Editing a minibinder against a PemK/MazF family toxin

The target was a bacterial PemK/MazF family toxin from a type II toxin-antitoxin system: MLIKRGGVVRVYFPNSDLISSKRRPALVVQADNLATGLPQVLLALITSNLNRANHSSRVFIKLNTDEGRASGLRTDSIIMTDNIVTVLETEIDSIFGRLPDMQAVNDALRHSFGLNEAVEDFENGKSN

The starting design was a 71-residue minibinder: MLSPKEQIRRERAARQRALDAIARAVVREGRARGLSDDTIIQLVLRAYLEYLQAKGLHGPLPPPPADFDND

The predicted pose of the binder on its target:
């Protein structure tokens, strides 16, 4: 299975009972050129709970858009870049879509990692 | 002794603090070296993966967010 950044995958996740699992959607966020040699894949979790939408670390995917159609998701969904996990490649059930433009995800990751303050510092600290 | 629920909550918080500290360190070093934001993002993600792998941590910490029940 070829797992690339921007892939929308279905993974087996344990439920809160720690015994059962469900397949859940997630987004591959690691770089394609990240030569780790590790059997694990870094994912941002995806939810259909739209109450999670109003946060700078979240990306809303509206189903009735080019992005939503390419994603393979069945409902309006939220990518949560503040919910980064690893899974084993064997825990990925399928790759069922992709995000053609990762810029919104990069913007959300920038917020999650605190880079927006550093960008502001560069603008204010311009030297000549 | 901590209950299982309390222990899970502490483990989630400790993991998040470690990831936040990693992100801050990588951002600080990347800025000092003049790296682009896109490069720094990738370095943070790499550092996250290496940290989680070294700790044997994979998958979400139980309980997952309650809204993970969709499809």
């Amino acid at each position: 299975m070829l797992i690339k950044r921007g892939g929308v995958v279905r993974v087996y996740f344990p439920n809160s009972d720690l015994i059962s699992s469900k397949r859940r959607p997630a987004l591959v966020v690691q770089a394609d050129n990240l030569a780790t040699g590790l059997p694990q894949v870094l994912l941002a979790l995806i939810t259909s709970n739209l109450n999670r939408a109003n946060h700078s670390s979240r990306v809303f995917i509206k189903l009735n858009t080019d992005e939503g159609r390419a994603s393979g998701l069945r409902t309006d969904s939220i990518i949560m870049t503040d919910n980064i996990v690893t899974v084993l490649e064997t825990e990925i059930d399928s790759i069922f879509g992709r995000l053609p433009d990762m810029q919104a995800v990069n913007d959300a990751l920038r917020h999650s990692f605190g880079l927006n303050e550093a960008v502001e510092d560069f603008e204010n600290g311009k030297s000549n | 002794m901590l209950s299982p629920k309390e222990q899970i909550r502490r483990e989630r918080a400790a993991r998040q603090r470690a990831l936040d500290a990693i992100a801050r360190a990588v951002v600080r070093e990347g800025r000092a070296r003049g790296l682009s934001d896109d490069t720094i993002i990738q370095l943070v993600l790499r550092a996250y993966l290496e940290y989680l792998q070294a700790k044997g941590l994979h998958g979400p910490l139980p309980p997952p967010p309650a809204d993970f029940d969709n499809d």

The binder's two helices met a hydrophobic patch formed by target V29, L42, I84, L109, F113 and L115, with R110 at its edge. A long binder loop continued past target T86, F13 and P14 toward M80. All structures and binding effects described here were computed, not measured in a laboratory. Each design made one edit to the parent sequence, meaning the best one so far.

The first edit, Y48K, replaced a second-helix tyrosine that rested against target L42, I84 and F113. Predicted affinity fell sharply, and no reliable binding pose emerged. Burying a charge among those oily side chains was probably too costly.

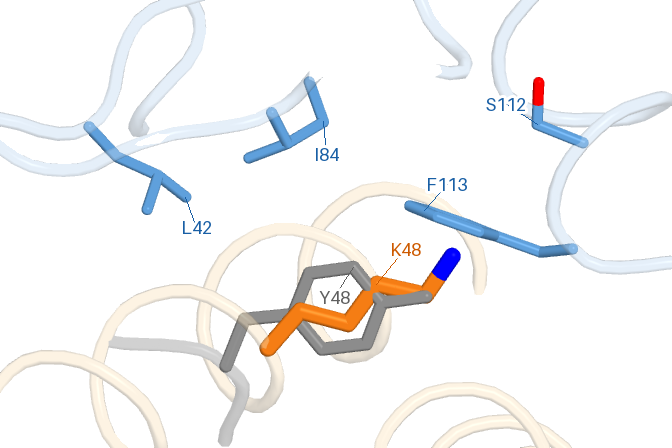
Y48K overlaid on the parent's pose, with the old side chain gray, the new one orange, and target residues including L42, I84 and F113 blue. Dashes in these pictures mark polar contacts in a single prediction; a bond that most other predictions lack is treated as absent in the text.

R31K changed a first-helix arginine that lay against target L115 and hydrogen-bonded to its backbone. Predicted binding was about the same. Lysine lost the packing but kept the hydrogen bond, which may have sufficed. The edit was not kept.

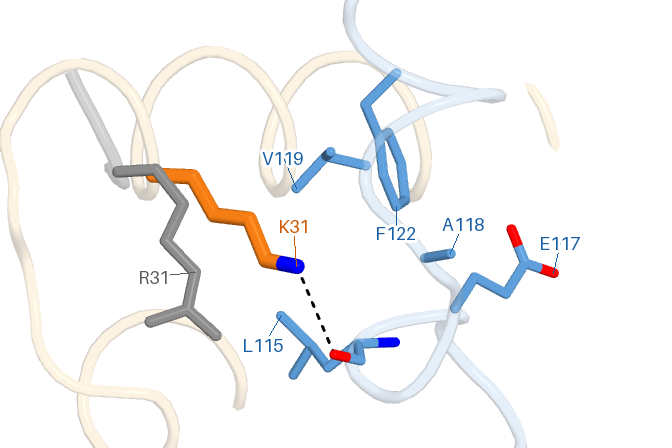
R31K beside target L115, E117 and A118.

In the second helix, I41N altered an isoleucine nestled among target L109, R110, F113 and L115. This design underperformed badly in silico. It could not be placed confidently on the target, likely because a polar amide is a poor filler for a hydrophobic hollow.

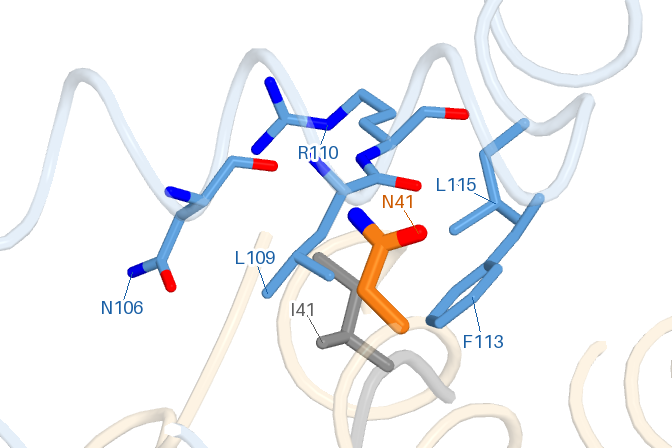
I41N overlaid on the parent's pose, near target L109, R110, F113 and L115.

R46E reversed the charge of a second-helix residue touching target L34. Predicted affinity held steady, and the parent sequence stayed. Glutamate still touched that leucine, suggesting that charge mattered little here. Binder D69 also gained contacts with target N15 and S16, without evident benefit.

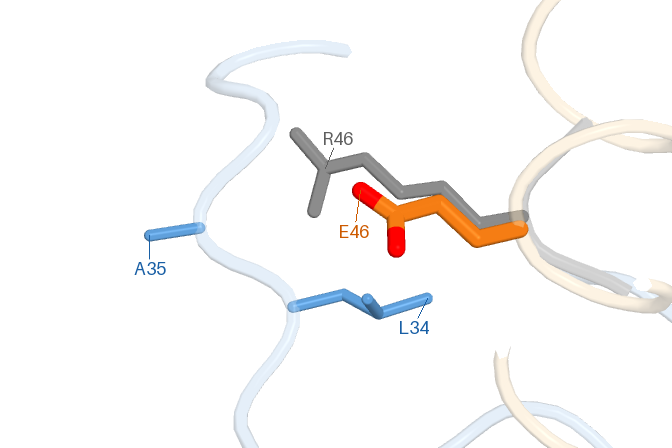
R46E beside target L34 and A35.

D37E lengthened the second-helix acid that formed a salt bridge with target R110. The design performed much like the parent sequence in silico and was set aside. Glutamate preserved the bridge and leaned against the arginine, so either acid seemed acceptable, although some contacts elsewhere disappeared.

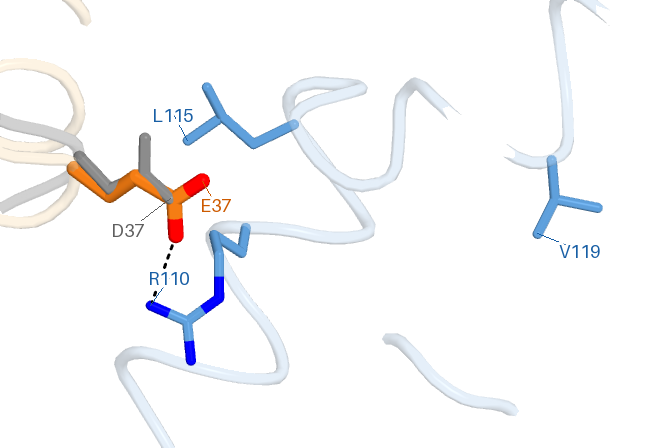
D37E with target R110, L115 and V119.

In the loop, H58Y replaced a histidine lying against target T86 and L88. The edit was predicted to strengthen binding and entered the parent sequence. Tyrosine lay against target L38 and Q40 instead, while binder L19 gained contact with target I84 and F113. The larger ring may have found a better seat and shifted how the helices settled.

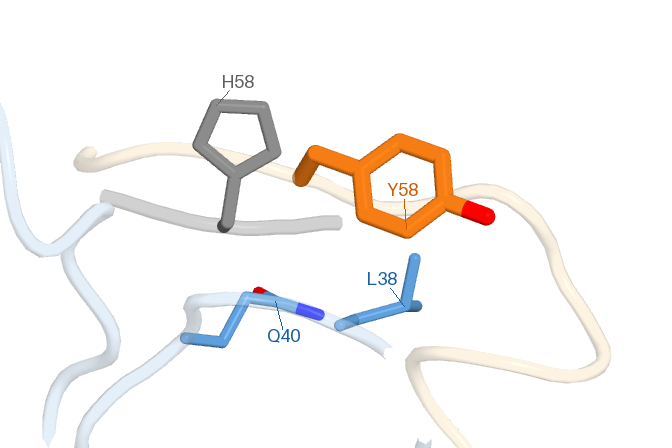
H58Y near target L38 and Q40, with the earlier binder overlaid on the new pose.

L45K put lysine where a second-helix leucine met target V29, L42 and F113. Predicted affinity dropped steeply. No dependable pose remained, presumably because this nonpolar surface could not compensate lysine for losing its surrounding water.

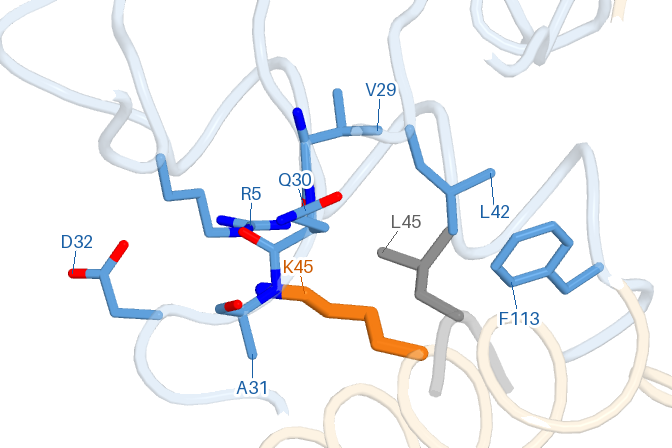
L45K overlaid on the parent's pose, near target V29, L42 and F113.

K5S shortened a first-helix lysine that only grazed target S16 and D17. Predicted binding hardly moved, so lysine stayed. Serine made no consistent target contact, as might be expected at a peripheral position.

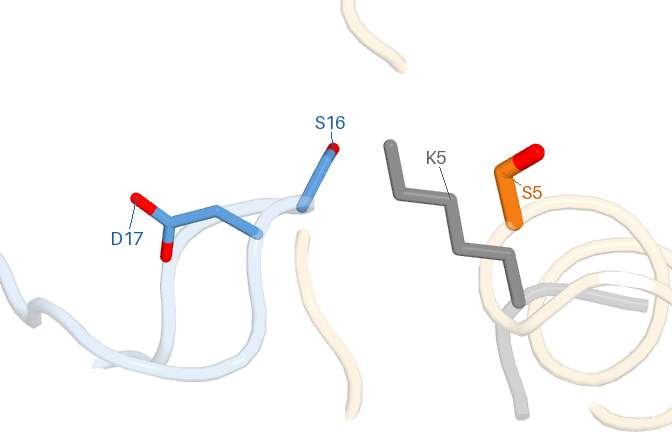
K5S near target S16 and D17.

Y48L exchanged the second-helix tyrosine, now touching target L42 and I84, for leucine. The design was predicted to bind far worse and had no convincing pose. Hydrophobicity alone was apparently insufficient: like lysine, leucine lacks the shape of the tyrosine ring.

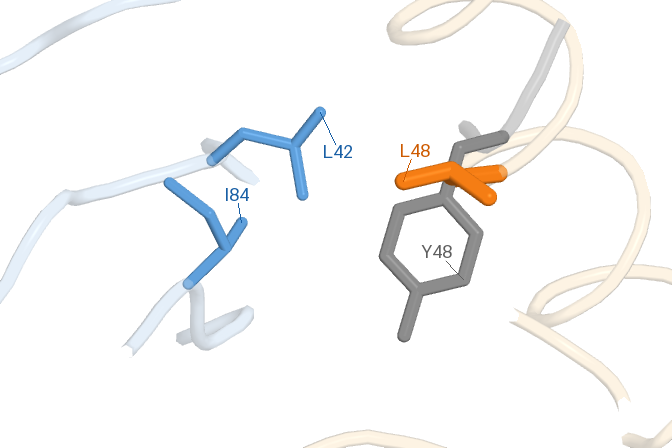
Y48L with target L42 and I84.

Next door, L49S replaced a leucine that contacted target L34, T36, Q40 and L42. The edit was predicted to weaken binding. Serine hydrogen-bonded to target Q40, but that probably could not repay the loss of leucine's broad packing.

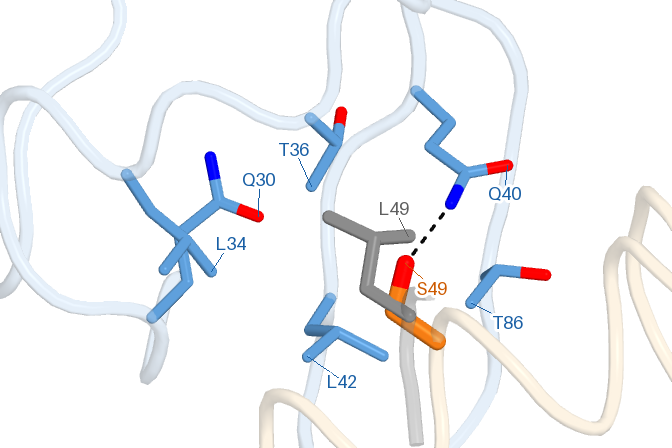
L49S among target L34, T36, Q40 and L42.

Y48W substituted tryptophan for the tyrosine against target L42 and I84. In silico, it underperformed by a wide margin. Tryptophan only brushed those residues, and binder L19 lost contact with target I84. Together, the three substitutions suggested a site that needed tyrosine's particular size and shape.

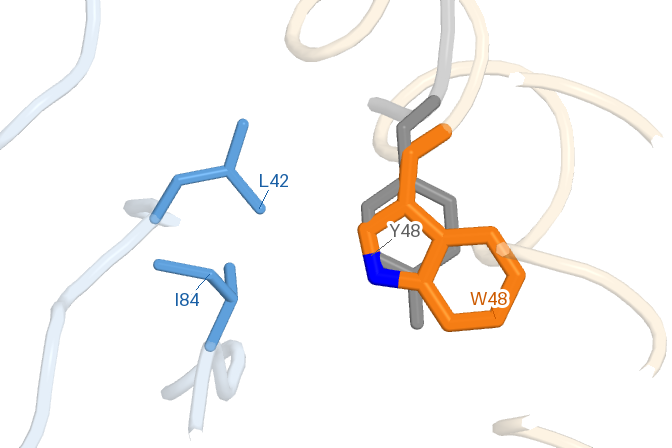
Y48W with target L42 and I84.

D67L changed a loop aspartate that formed a salt bridge with target R58, touched target M80 and hydrogen-bonded through its backbone to target T47. Predicted affinity rose, and the edit joined H58Y in the parent sequence. Leucine kept the backbone bond and nestled against target M80 and N83, while binder F68 left target L45 and M80. Nonpolar packing here may have been worth more than the salt bridge.

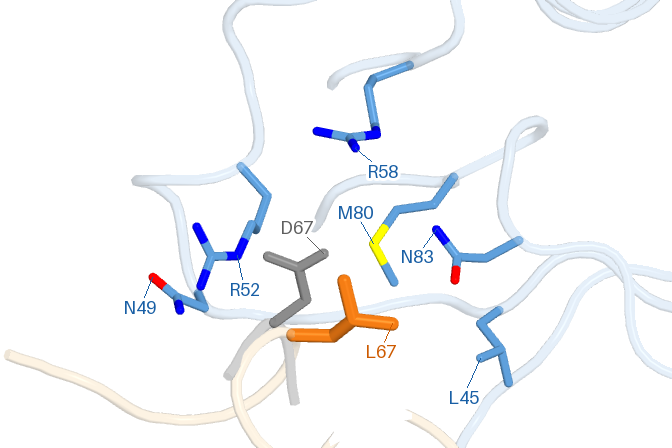
D67L near target R58, M80 and N83.

P60Q replaced a loop proline resting on target F13, P14, V87 and E91. This design was predicted to bind worse. Glutamine retained those neighbors and added a hydrogen bond to the backbone of target Y12, so the contacts did not explain the decline. Proline's rigidity may have helped shape the loop.

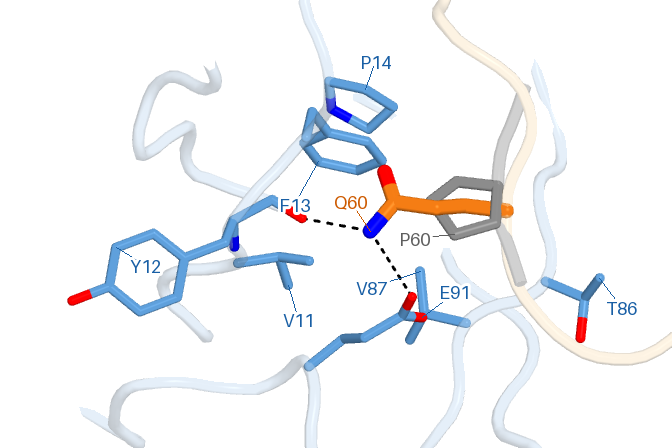
P60Q among target Y12, F13, P14, V87 and E91.

G59R added a side chain to a loop glycine whose backbone hydrogen-bonded to target Q40. The design outperformed the parent sequence in silico and replaced it. Arginine formed a salt bridge with target E91, a plausible source of the gain. The backbone of binder L57 took over the bond to target Q40, and binder Q53 gained one to target T36.

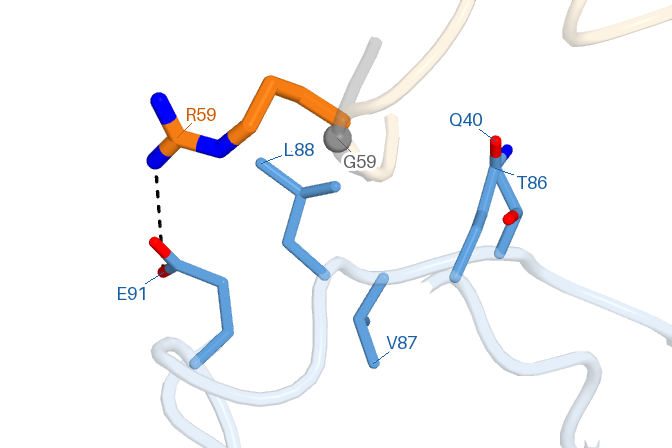
G59R near target Q40, L88 and E91.

D69N removed the charge from a loop residue whose backbone hydrogen-bonded to target N49. Predicted affinity was essentially unchanged, and aspartate stayed. Asparagine only skimmed that target residue, suggesting that neither the charge nor the bond was crucial.

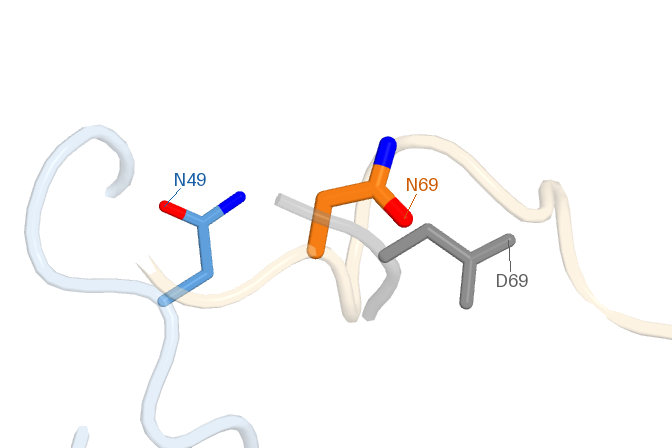
D69N beside target N49.

L61M swapped a loop leucine in faint contact with target P14. Predicted affinity fell. Methionine touched the proline just as lightly, leaving no clear explanation in the contacts.

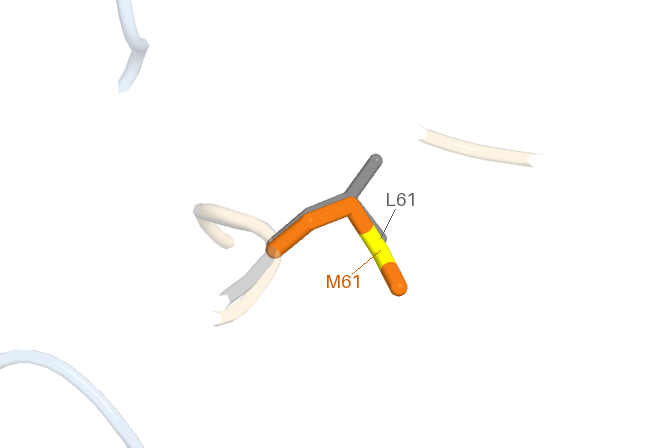
L61M, with no target residue close enough to be drawn.

The best design combined H58Y+G59R+D67L and was predicted to bind far better than the start, with a confidently modelled interface: MLSPKEQIRRERAARQRALDAIARAVVREGRARGLSDDTIIQLVLRAYLEYLQAKGLYRPLPPPPALFDND

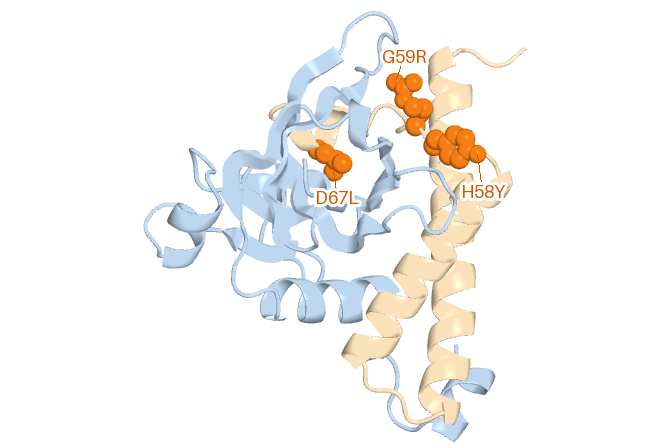
The final complex, with the target pale blue, the binder pale orange and the H58Y+G59R+D67L side chains as orange spheres.

For this target, the predictions favored a closely fitted hydrophobic face on the binder's second helix: I41 against target L109, F113 and L115, L45 against target V29, L42 and F113, and Y48 and L49 around target L42. Polar or charged replacements on that face were the edits to avoid, and at binder position 48 even leucine and tryptophan were predicted to weaken binding greatly. The edges were more forgiving, accepting either acid at binder position 37, either arginine or lysine at 31, and a charge reversal at 46.

In the binder's loop, the predictions favored tyrosine at 58 against target L38, arginine at 59 opposite target E91, and leucine at 67 on target M80. They also favored keeping binder P60 and L61, whose replacements lowered predicted affinity even with their contacts preserved.